The target is a response regulator from Alphaproteobacteria.

Target sequence: MSLSLLNNSDCIKVIVAEDEPLIAWMLEDALSGMGLVVVGPFATVAEASTCVLSEDPQLAVLDVDLADGAVYPLADALHKKNVPLIFHTANTDRVDLKGRYDGSRVVLKPSNVTLLQSVVEDACSRLRA

Starting nanobody, numbered sequentially along its chain: QVQLVESGGGLVQAGGSLRLSCAASGSGFTLIIWGWYRQAPGKQRELVAAIKSDGRTRYADSVKGRFTISRGNAKNTVYLQMNSLSVEDTAVYYCAALVLLWDEVTPIATFEDYWGQGTQVTVSS

The predicted pose of the binder on its target:
Amino acid sequence: MSLSLLNNSDCIKVIVAEDEPLIAWMLEDALSGMGLVVVGPFATVAEASTCVLSEDPQLAVLDVDLADGAVYPLADALHKKNVPLIFHTANTDRVDLKGRYDGSRVVLKPSNVTLLQSVVEDACSRLRA
Amino acid sequence: QVQLVESGGGLVQAGGSLRLSCAASGSGFTLIIWGWYRQAPGKQRELVAAIKSDGRTRYADSVKGRFTISRGNAKNTVYLQMNSLSVEDTAVYYCAALVLLWDEVTPIATFEDYWGQGTQVTVSS
Repeated sequence: MSLSLLNNSDCIKVIVAEDEPLIAWMLEDALSGMGLVVVGPFATVAEASTCVLSEDPQLAVLDVDLADGAVYPLADALHKKNVPLIFHTANTDRVDLKGRYDGSRVVLKPSNVTLLQSVVEDACSRLRA
Repeated sequence: QVQLVESGGGLVQAGGSLRLSCAASGSGFTLIIWGWYRQAPGKQRELVAAIKSDGRTRYADSVKGRFTISRGNAKNTVYLQMNSLSVEDTAVYYCAALVLLWDEVTPIATFEDYWGQGTQVTVSS
């Protein structure tokens, strides 16, 4: 079956937090090209946190260091809502992230976009299962 | 490695125009997104314009309609045409690029960003 038009309610919403504009645009394209609805990208925890309540995202791709500080308040809120977290960052102790956010994935910068897309697709498959 | 070199900055009267150029040099990379940033005294650096390798563009609201980013026919050059300049456009302008970099040690290509040293644009009233 080939469906060229899908209802937006069928699409997975992914919130993206990244403060470098060129990287943010690359992420937006890569994720949209997979059929996801991108919420953001947001450069700040404050902006992203405002939109979590209204957009109810189902997946997150987060840098750890944002323009207004570390992502942890946003990540905590999303994790409490059982939103799967994918960290895309140069700044991590991966043991600490996985300990704090059980089930999270980490993709290190400088990034291989194919690896990031693979990690995101795995998460989407689990959400659809 | 990748080097970005800007040129074309200078002093211009309000209402005037300038064209900035950025040339990328080096080996082992593919340019994916070019950007022009600017930083005015006492302000944070902001993206002004960006162009992807497929030709799509994005602009800051403050420059839409006045600035145009474009690629040169020769590879690895990007331009910023700045028209209808005002004193608020005074800043150091930086070329930046997101590149796909091939690592000889690993077979996996990675995305990295590179920055030029900046060129001063001063708009006098």

All structures and binding effects described here are computer predictions, not measurements.

Trial 1. How does A96M+F111T, both in CDR3, compare with the starting design, the initial baseline?

Prediction: It comes out behind and is not kept. Binder Thr111 retains phenylalanine's backbone hydrogen bond to target Ser111 and its contact with Met26, but no longer reaches target Val113. Binder Met96 presses against target Leu22, which alanine only grazes. Lost hydrophobic packing at 111 may be the cost, although the edits are not tested separately.

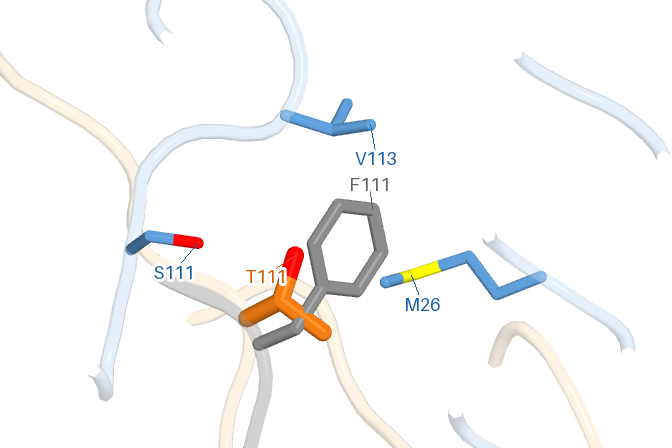
F111T beside target Met26, Ser111 and Val113, with the old side chain gray, the new one orange and target residues blue. The close-ups each come from a single predicted structure, whose polar contacts are dashed; only those that persist from model to model count as bonds in the text.

Trial 2. What happens with G35L+I108T, in CDR1 and CDR3?

Prediction: The variant falls far behind the baseline. Before the edits, binder Gly35 just brushes target Leu22, and binder Ile108 rests on target Asn112. The variant cannot be placed reliably on the target, so its contacts are unknown. There may be too little room for a side chain at 35.

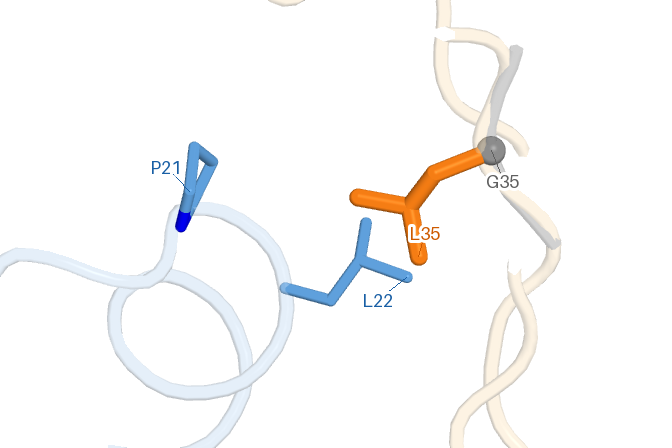
G35L laid onto the baseline's pose, near target Pro21 and Leu22.

Trial 3. How does the CDR2 pair K52R+R58G fare?

Prediction: It comes out far behind. In the baseline, binder Lys52 and Arg58 both lie against target Trp25 and form salt bridges to target Asp29 and Glu28, respectively. Arginine preserves the charge at 52, whereas glycine removes the whole side chain at 58. That makes R58G the likelier cause, but there is no dependable model of the complex to check.

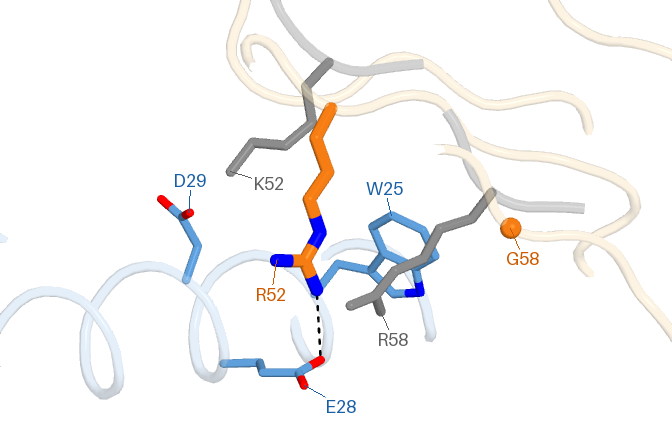
K52R+R58G with target Trp25, Glu28 and Asp29.

Trial 4. Where does K52Y+A97V, in CDR2 and CDR3, land?

Prediction: Far behind the baseline. Binder Tyr52 still touches target Trp25 and hydrogen-bonds to Asp29, but its neutral ring cannot replace lysine's salt bridge. Binder residue 97 only skims target Leu22 as either alanine or valine. The lost charge is a plausible reason, though valine could also disturb the base of CDR3.

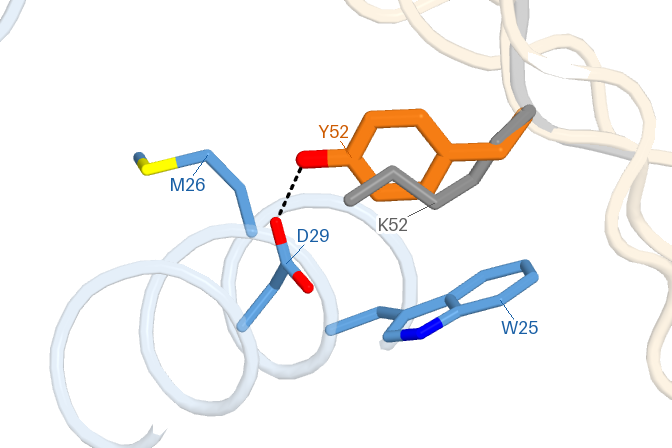
K52Y with target Trp25, Met26 and Asp29.

Trial 5. What does R56E+W102F, in CDR2 and CDR3, do?

Prediction: This pair comes out ahead and becomes the baseline. Binder Glu56 stays against target Trp25 but gives up arginine's salt bridge to target Asp29. Binder residue 102 has no consistent target contact before or after. The contacts do not explain the gain, but they suggest that the bridge from 56 is dispensable.

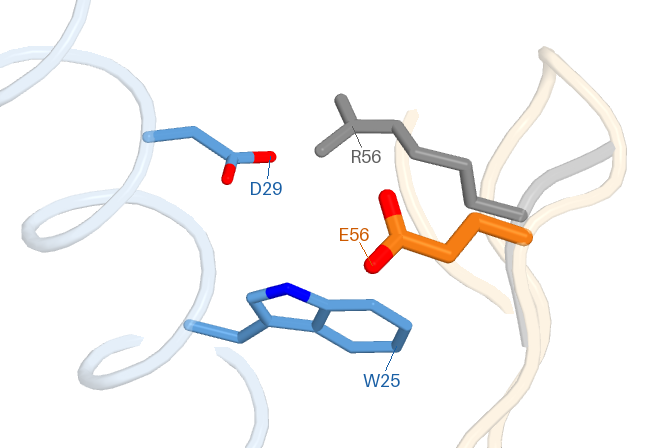
R56E with target Trp25 and Asp29.

Trial 6. How does G35D+I108E compare with this baseline?

Prediction: It trails by a wide margin. Acidic side chains replace the binder's glycine near target Leu22 and its isoleucine against target Asn112, and no reliable binding arrangement emerges. As with leucine, crowding at 35 is possible, now with a charge beside a nonpolar surface. Losing Ile108 is also common to both trials and could matter as much.

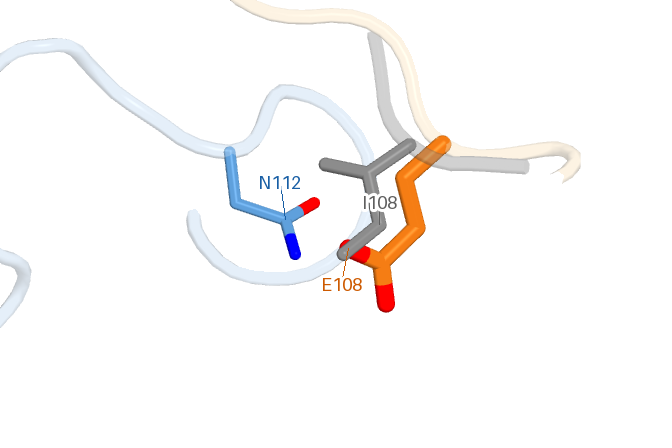
I108E laid onto the baseline's pose, near target Asn112.

Trial 7. What is the effect of R58N+E112R, in CDR2 and CDR3?

Prediction: The design comes out behind. Binder Asn58 keeps contact with target Trp25, but the short, neutral side chain loses the salt bridge to Glu28. Binder residue 112 leans on target Pro110 with either charge. The missing bridge is the more visible explanation, and a new hydrogen bond from binder Tyr37 to target Glu20 apparently does not compensate.

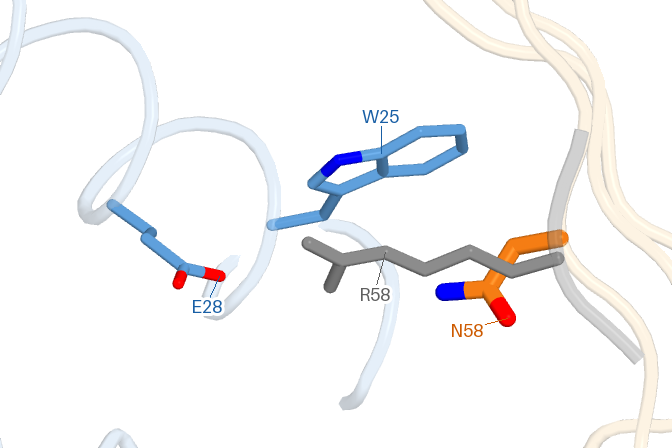
R58N with target Trp25 and Glu28.

Trial 8. How do the aromatic edits R58W+A96Y fare?

Prediction: They put the design far behind. Tryptophan cannot supply the charge that binder Arg58 offers target Glu28, and tyrosine adds bulk where binder Ala96 sits close to target Leu22. Either could contribute, but the modelled complex is too uncertain to show new contacts.

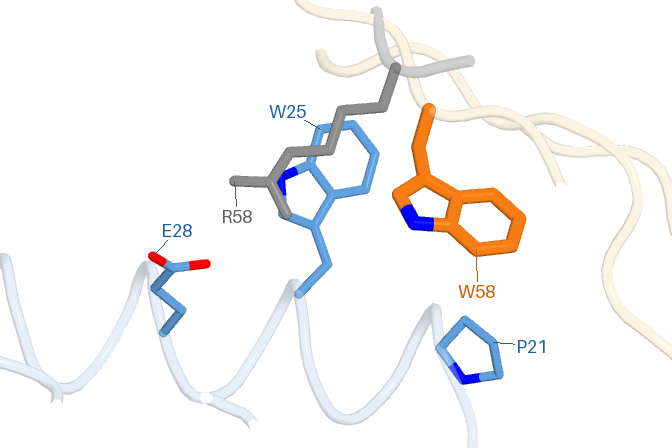
R58W with target Pro21, Trp25 and Glu28.

Trial 9. What follows from D113L alone, in CDR3?

Prediction: It comes out ahead and is carried forward. Binder Asp113 holds a negative charge near target Glu20, which is also negative. Leucine instead packs against Glu20 and Leu22, and the binder's framework Tyr37 gains a hydrogen bond to Glu20. The gain belongs to this one edit, probably because it trades repulsion for nonpolar contact.

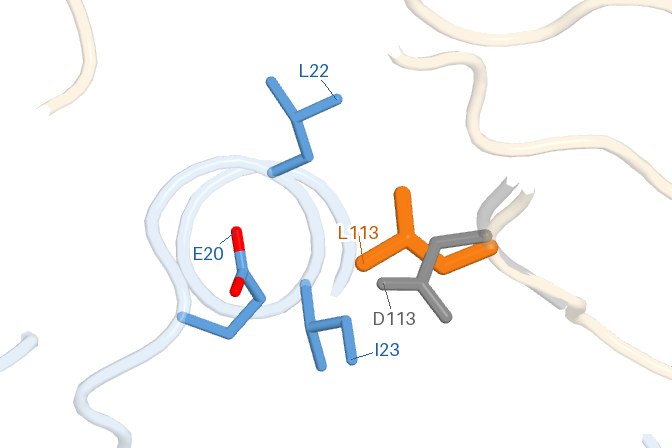
D113L with target Glu20, Leu22 and Ile23.

Trial 10. Where does G35Q+L113S stand against the updated baseline?

Prediction: It ends up far behind, with no trustworthy placement on the target. Small, polar serine is unlikely to reproduce binder Leu113's packing against target Glu20 and Leu22. Glutamine may crowd the space between binder position 35 and target Leu22. Every replacement of Gly35 fares similarly, although each comes with a second edit.

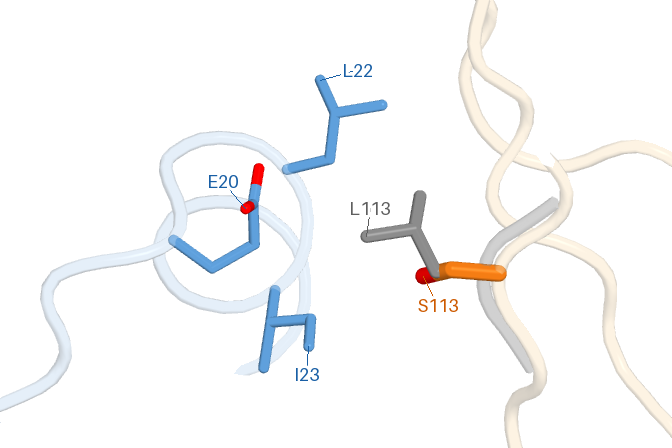
L113S laid onto the baseline's pose, near target Glu20, Leu22 and Ile23.

Trial 11. What happens with E56L+F111V?

Prediction: The result is about level, so the baseline stays. Binder Leu56 touches target Trp25 as glutamate does, suggesting that a negative charge is not needed there. Binder Val111 keeps phenylalanine's contacts with target Met26 and Val113, along with the backbone hydrogen bond to target Ser111. A smaller hydrophobic side chain seems sufficient at 111.

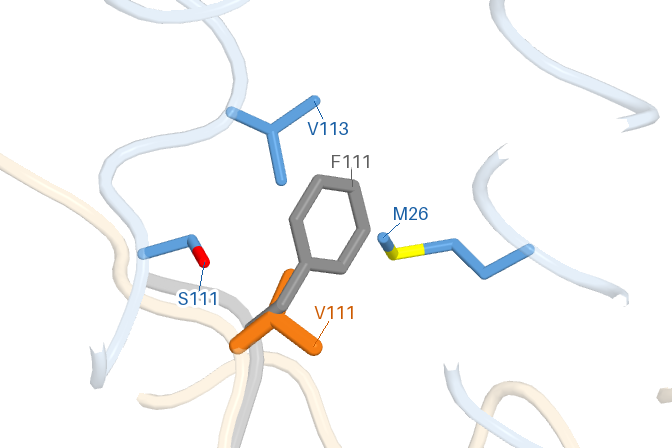
F111V with target Met26, Ser111 and Val113.

Trial 12. How does E104L, in CDR3, compare?

Prediction: It roughly ties with the baseline and is not adopted. Neither glutamate nor leucine at binder position 104 makes lasting contact with the target, which probably explains why so large a chemical change matters so little.

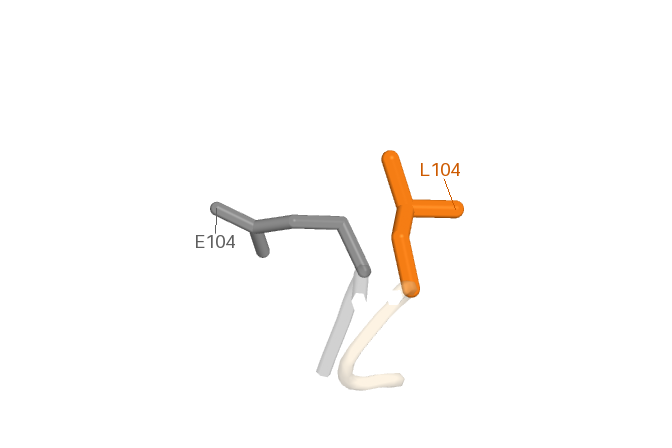
E104L, with no target residue close enough to be drawn.

Trial 13. What does L31V+L98M, in CDR1 and CDR3, do?

Prediction: The pair comes out ahead and joins the baseline. Binder residue 31 stays off the interface, while Met98 covers the same target residues as leucine: Leu22, Ile23 and Met26. Elsewhere, binder Tyr37 gains a hydrogen bond to the backbone of target Leu22, and binder Phe111 and Leu113 reach target Leu116 and Ile23, respectively. Binder Thr110 loses contact with target Pro110. Flexible methionine may let the surfaces settle closer, but neither edit is isolated.

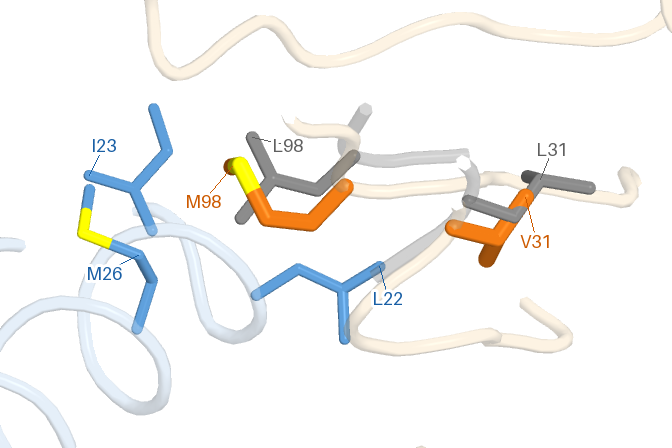
L31V+L98M with target Leu22, Ile23 and Met26.

Trial 14. How does I51T+L113V, in CDR2 and CDR3, fare?

Prediction: It falls behind. The binder's new valine still meets target Leu22 and Ile23 but loses leucine's contact with Glu20. Binder residue 51 only grazes target Trp25 in either form. Shorter reach at 113 is a reasonable explanation, though threonine at 51 may contribute.

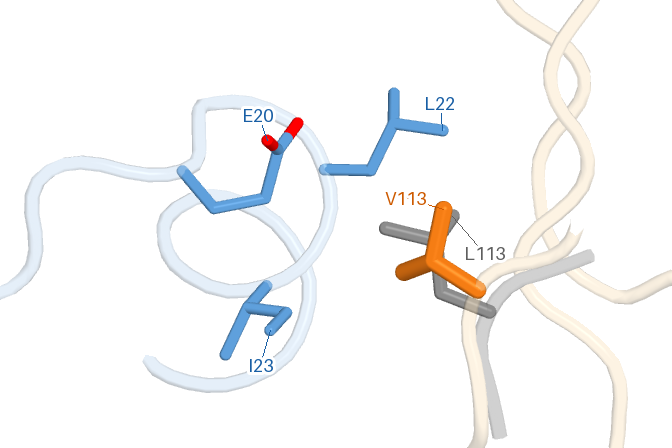
L113V with target Glu20, Leu22 and Ile23.

Trial 15. What about I51V by itself?

Prediction: It comes out about even, leaving the baseline in place. Valine, like isoleucine, makes only glancing contact with target Trp25, so trimming one carbon from this binder side chain appears to remove little from the interface.

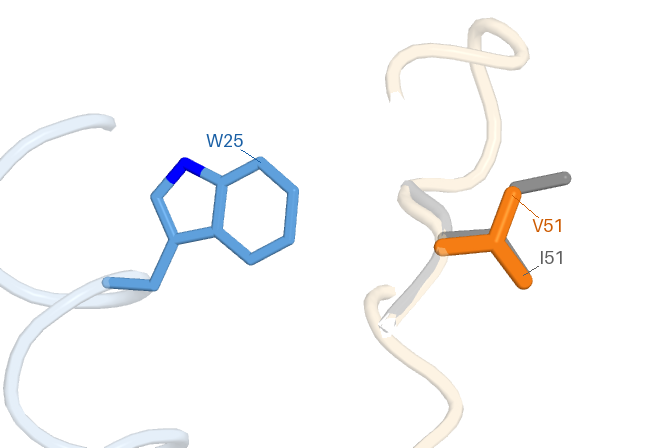
I51V with target Trp25.

Trial 16. Where does I51N+F111Y land?

Prediction: About level with the baseline, which is retained. Binder Asn51 remains at the fringe of target Trp25. Binder Tyr111 preserves phenylalanine's packing with target Met26, Val113 and Leu116, as well as the backbone bond to Ser111. The ring seems to do the same job with an added hydroxyl.

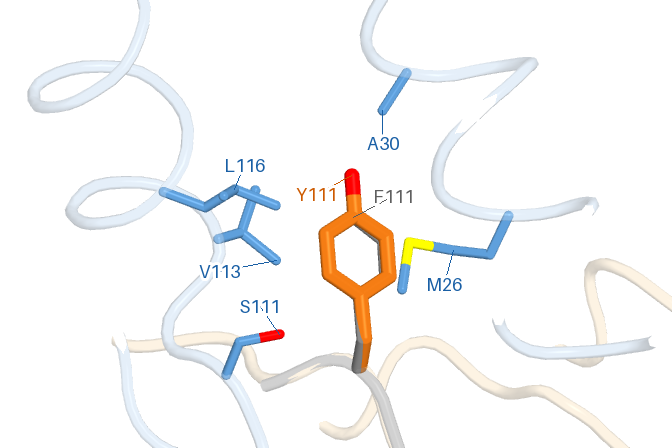
F111Y with target Met26, Ala30, Ser111, Val113 and Leu116.

Trial 17. What is the effect of G28N+A109K, in CDR1 and CDR3?

Prediction: Neither design is clearly ahead, and the edits are not kept. Binder residue 28 has no stable target contact either way. Binder Lys109 keeps alanine's backbone hydrogen bond to target Val113 and adds packing against it, without evident benefit. A bond between backbones can often accommodate different side chains.

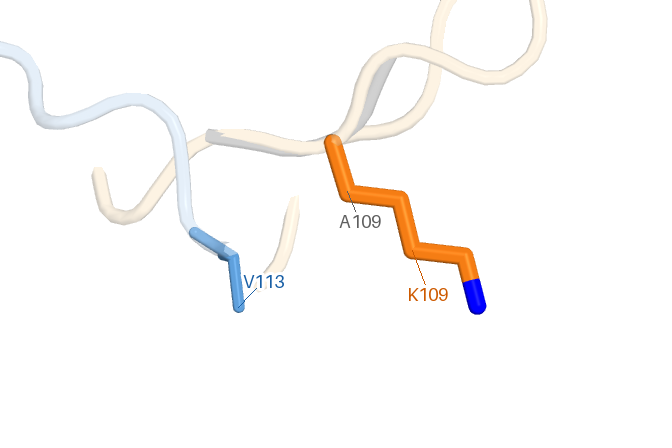
A109K with target Val113.

Trial 18. How does I33A+K52R, in CDR1 and CDR2, compare?

Prediction: This variant comes out behind. Binder Ala33 still touches target Leu22 and Met26 but loses isoleucine's contact with Trp25. Binder Arg52 keeps the Trp25 contact and the salt bridge to target Asp29, and also reaches Met26. Packing shifts nearby: binder Ile32 and Phe111 gain contacts, while Tyr37 and Met98 lose their packing against target Leu22, and Met98 also leaves Ile23. Shrinking residue 33 may unsettle the hydrophobic center, though arginine could share responsibility.

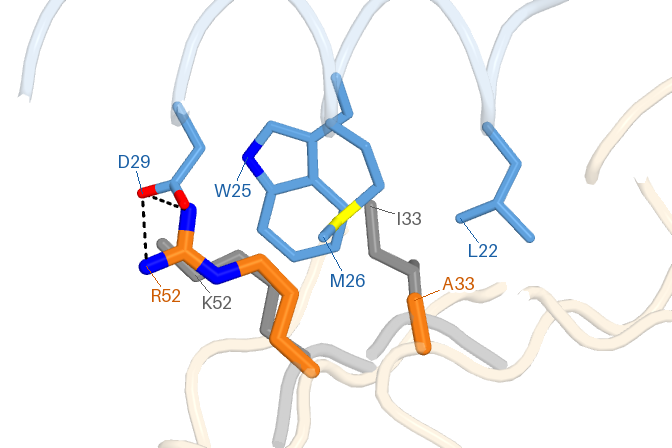
I33A+K52R with target Leu22, Trp25, Met26 and Asp29.

The best design in the series is the one from trial 13. It carries L31V+R56E+L98M+W102F+D113L and comes out far ahead of the starting design in the prediction.

Final sequence: QVQLVESGGGLVQAGGSLRLSCAASGSGFTVIIWGWYRQAPGKQRELVAAIKSDGETRYADSVKGRFTISRGNAKNTVYLQMNSLSVEDTAVYYCAAMVLLFDEVTPIATFELYWGQGTQVTVSS

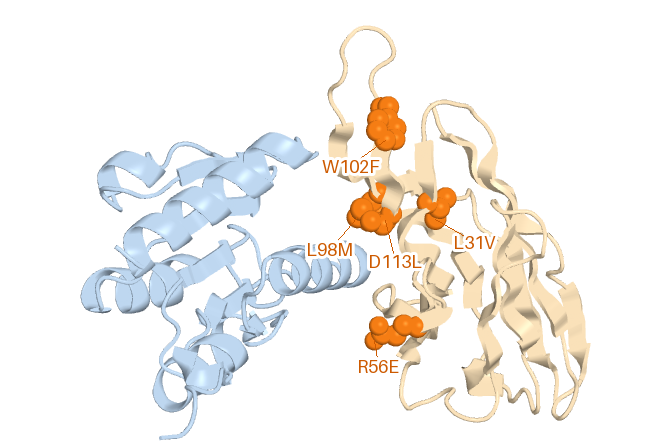
The whole final complex, with the target pale blue, the binder pale orange and side chains that differ from the start as orange spheres.

The predictions favor a binder that covers the target's helical patch of Pro21, Leu22, Ile23, Trp25 and Met26 with nonpolar side chains. Binder Ile33 and Met98 sit at its center, supported by Leu47 and Ala50. Near target Glu20, they favor leucine over aspartate at binder position 113, with binder Tyr37 supplying hydrogen bonds and Trp115 adding packing.

Beside target Trp25, the favored designs keep long, positive side chains: binder Lys52 for target Asp29 and binder Arg58 for target Glu28. Binder position 111 suits a hydrophobic or aromatic residue, with phenylalanine, valine and tyrosine all appearing in designs that match their baselines. The backbones of binder residues 109 and 111 hydrogen-bond to target Val113 and Ser111, respectively.

Designs are predicted to fare worse when they put an acid at binder position 113, shorten Leu113 or Ile33, place threonine at 111, remove the positive charge at 52 or 58, or enlarge Gly35 or Ala96. Only the first of these rests on an isolated edit, so the others are cautions inferred from pairs.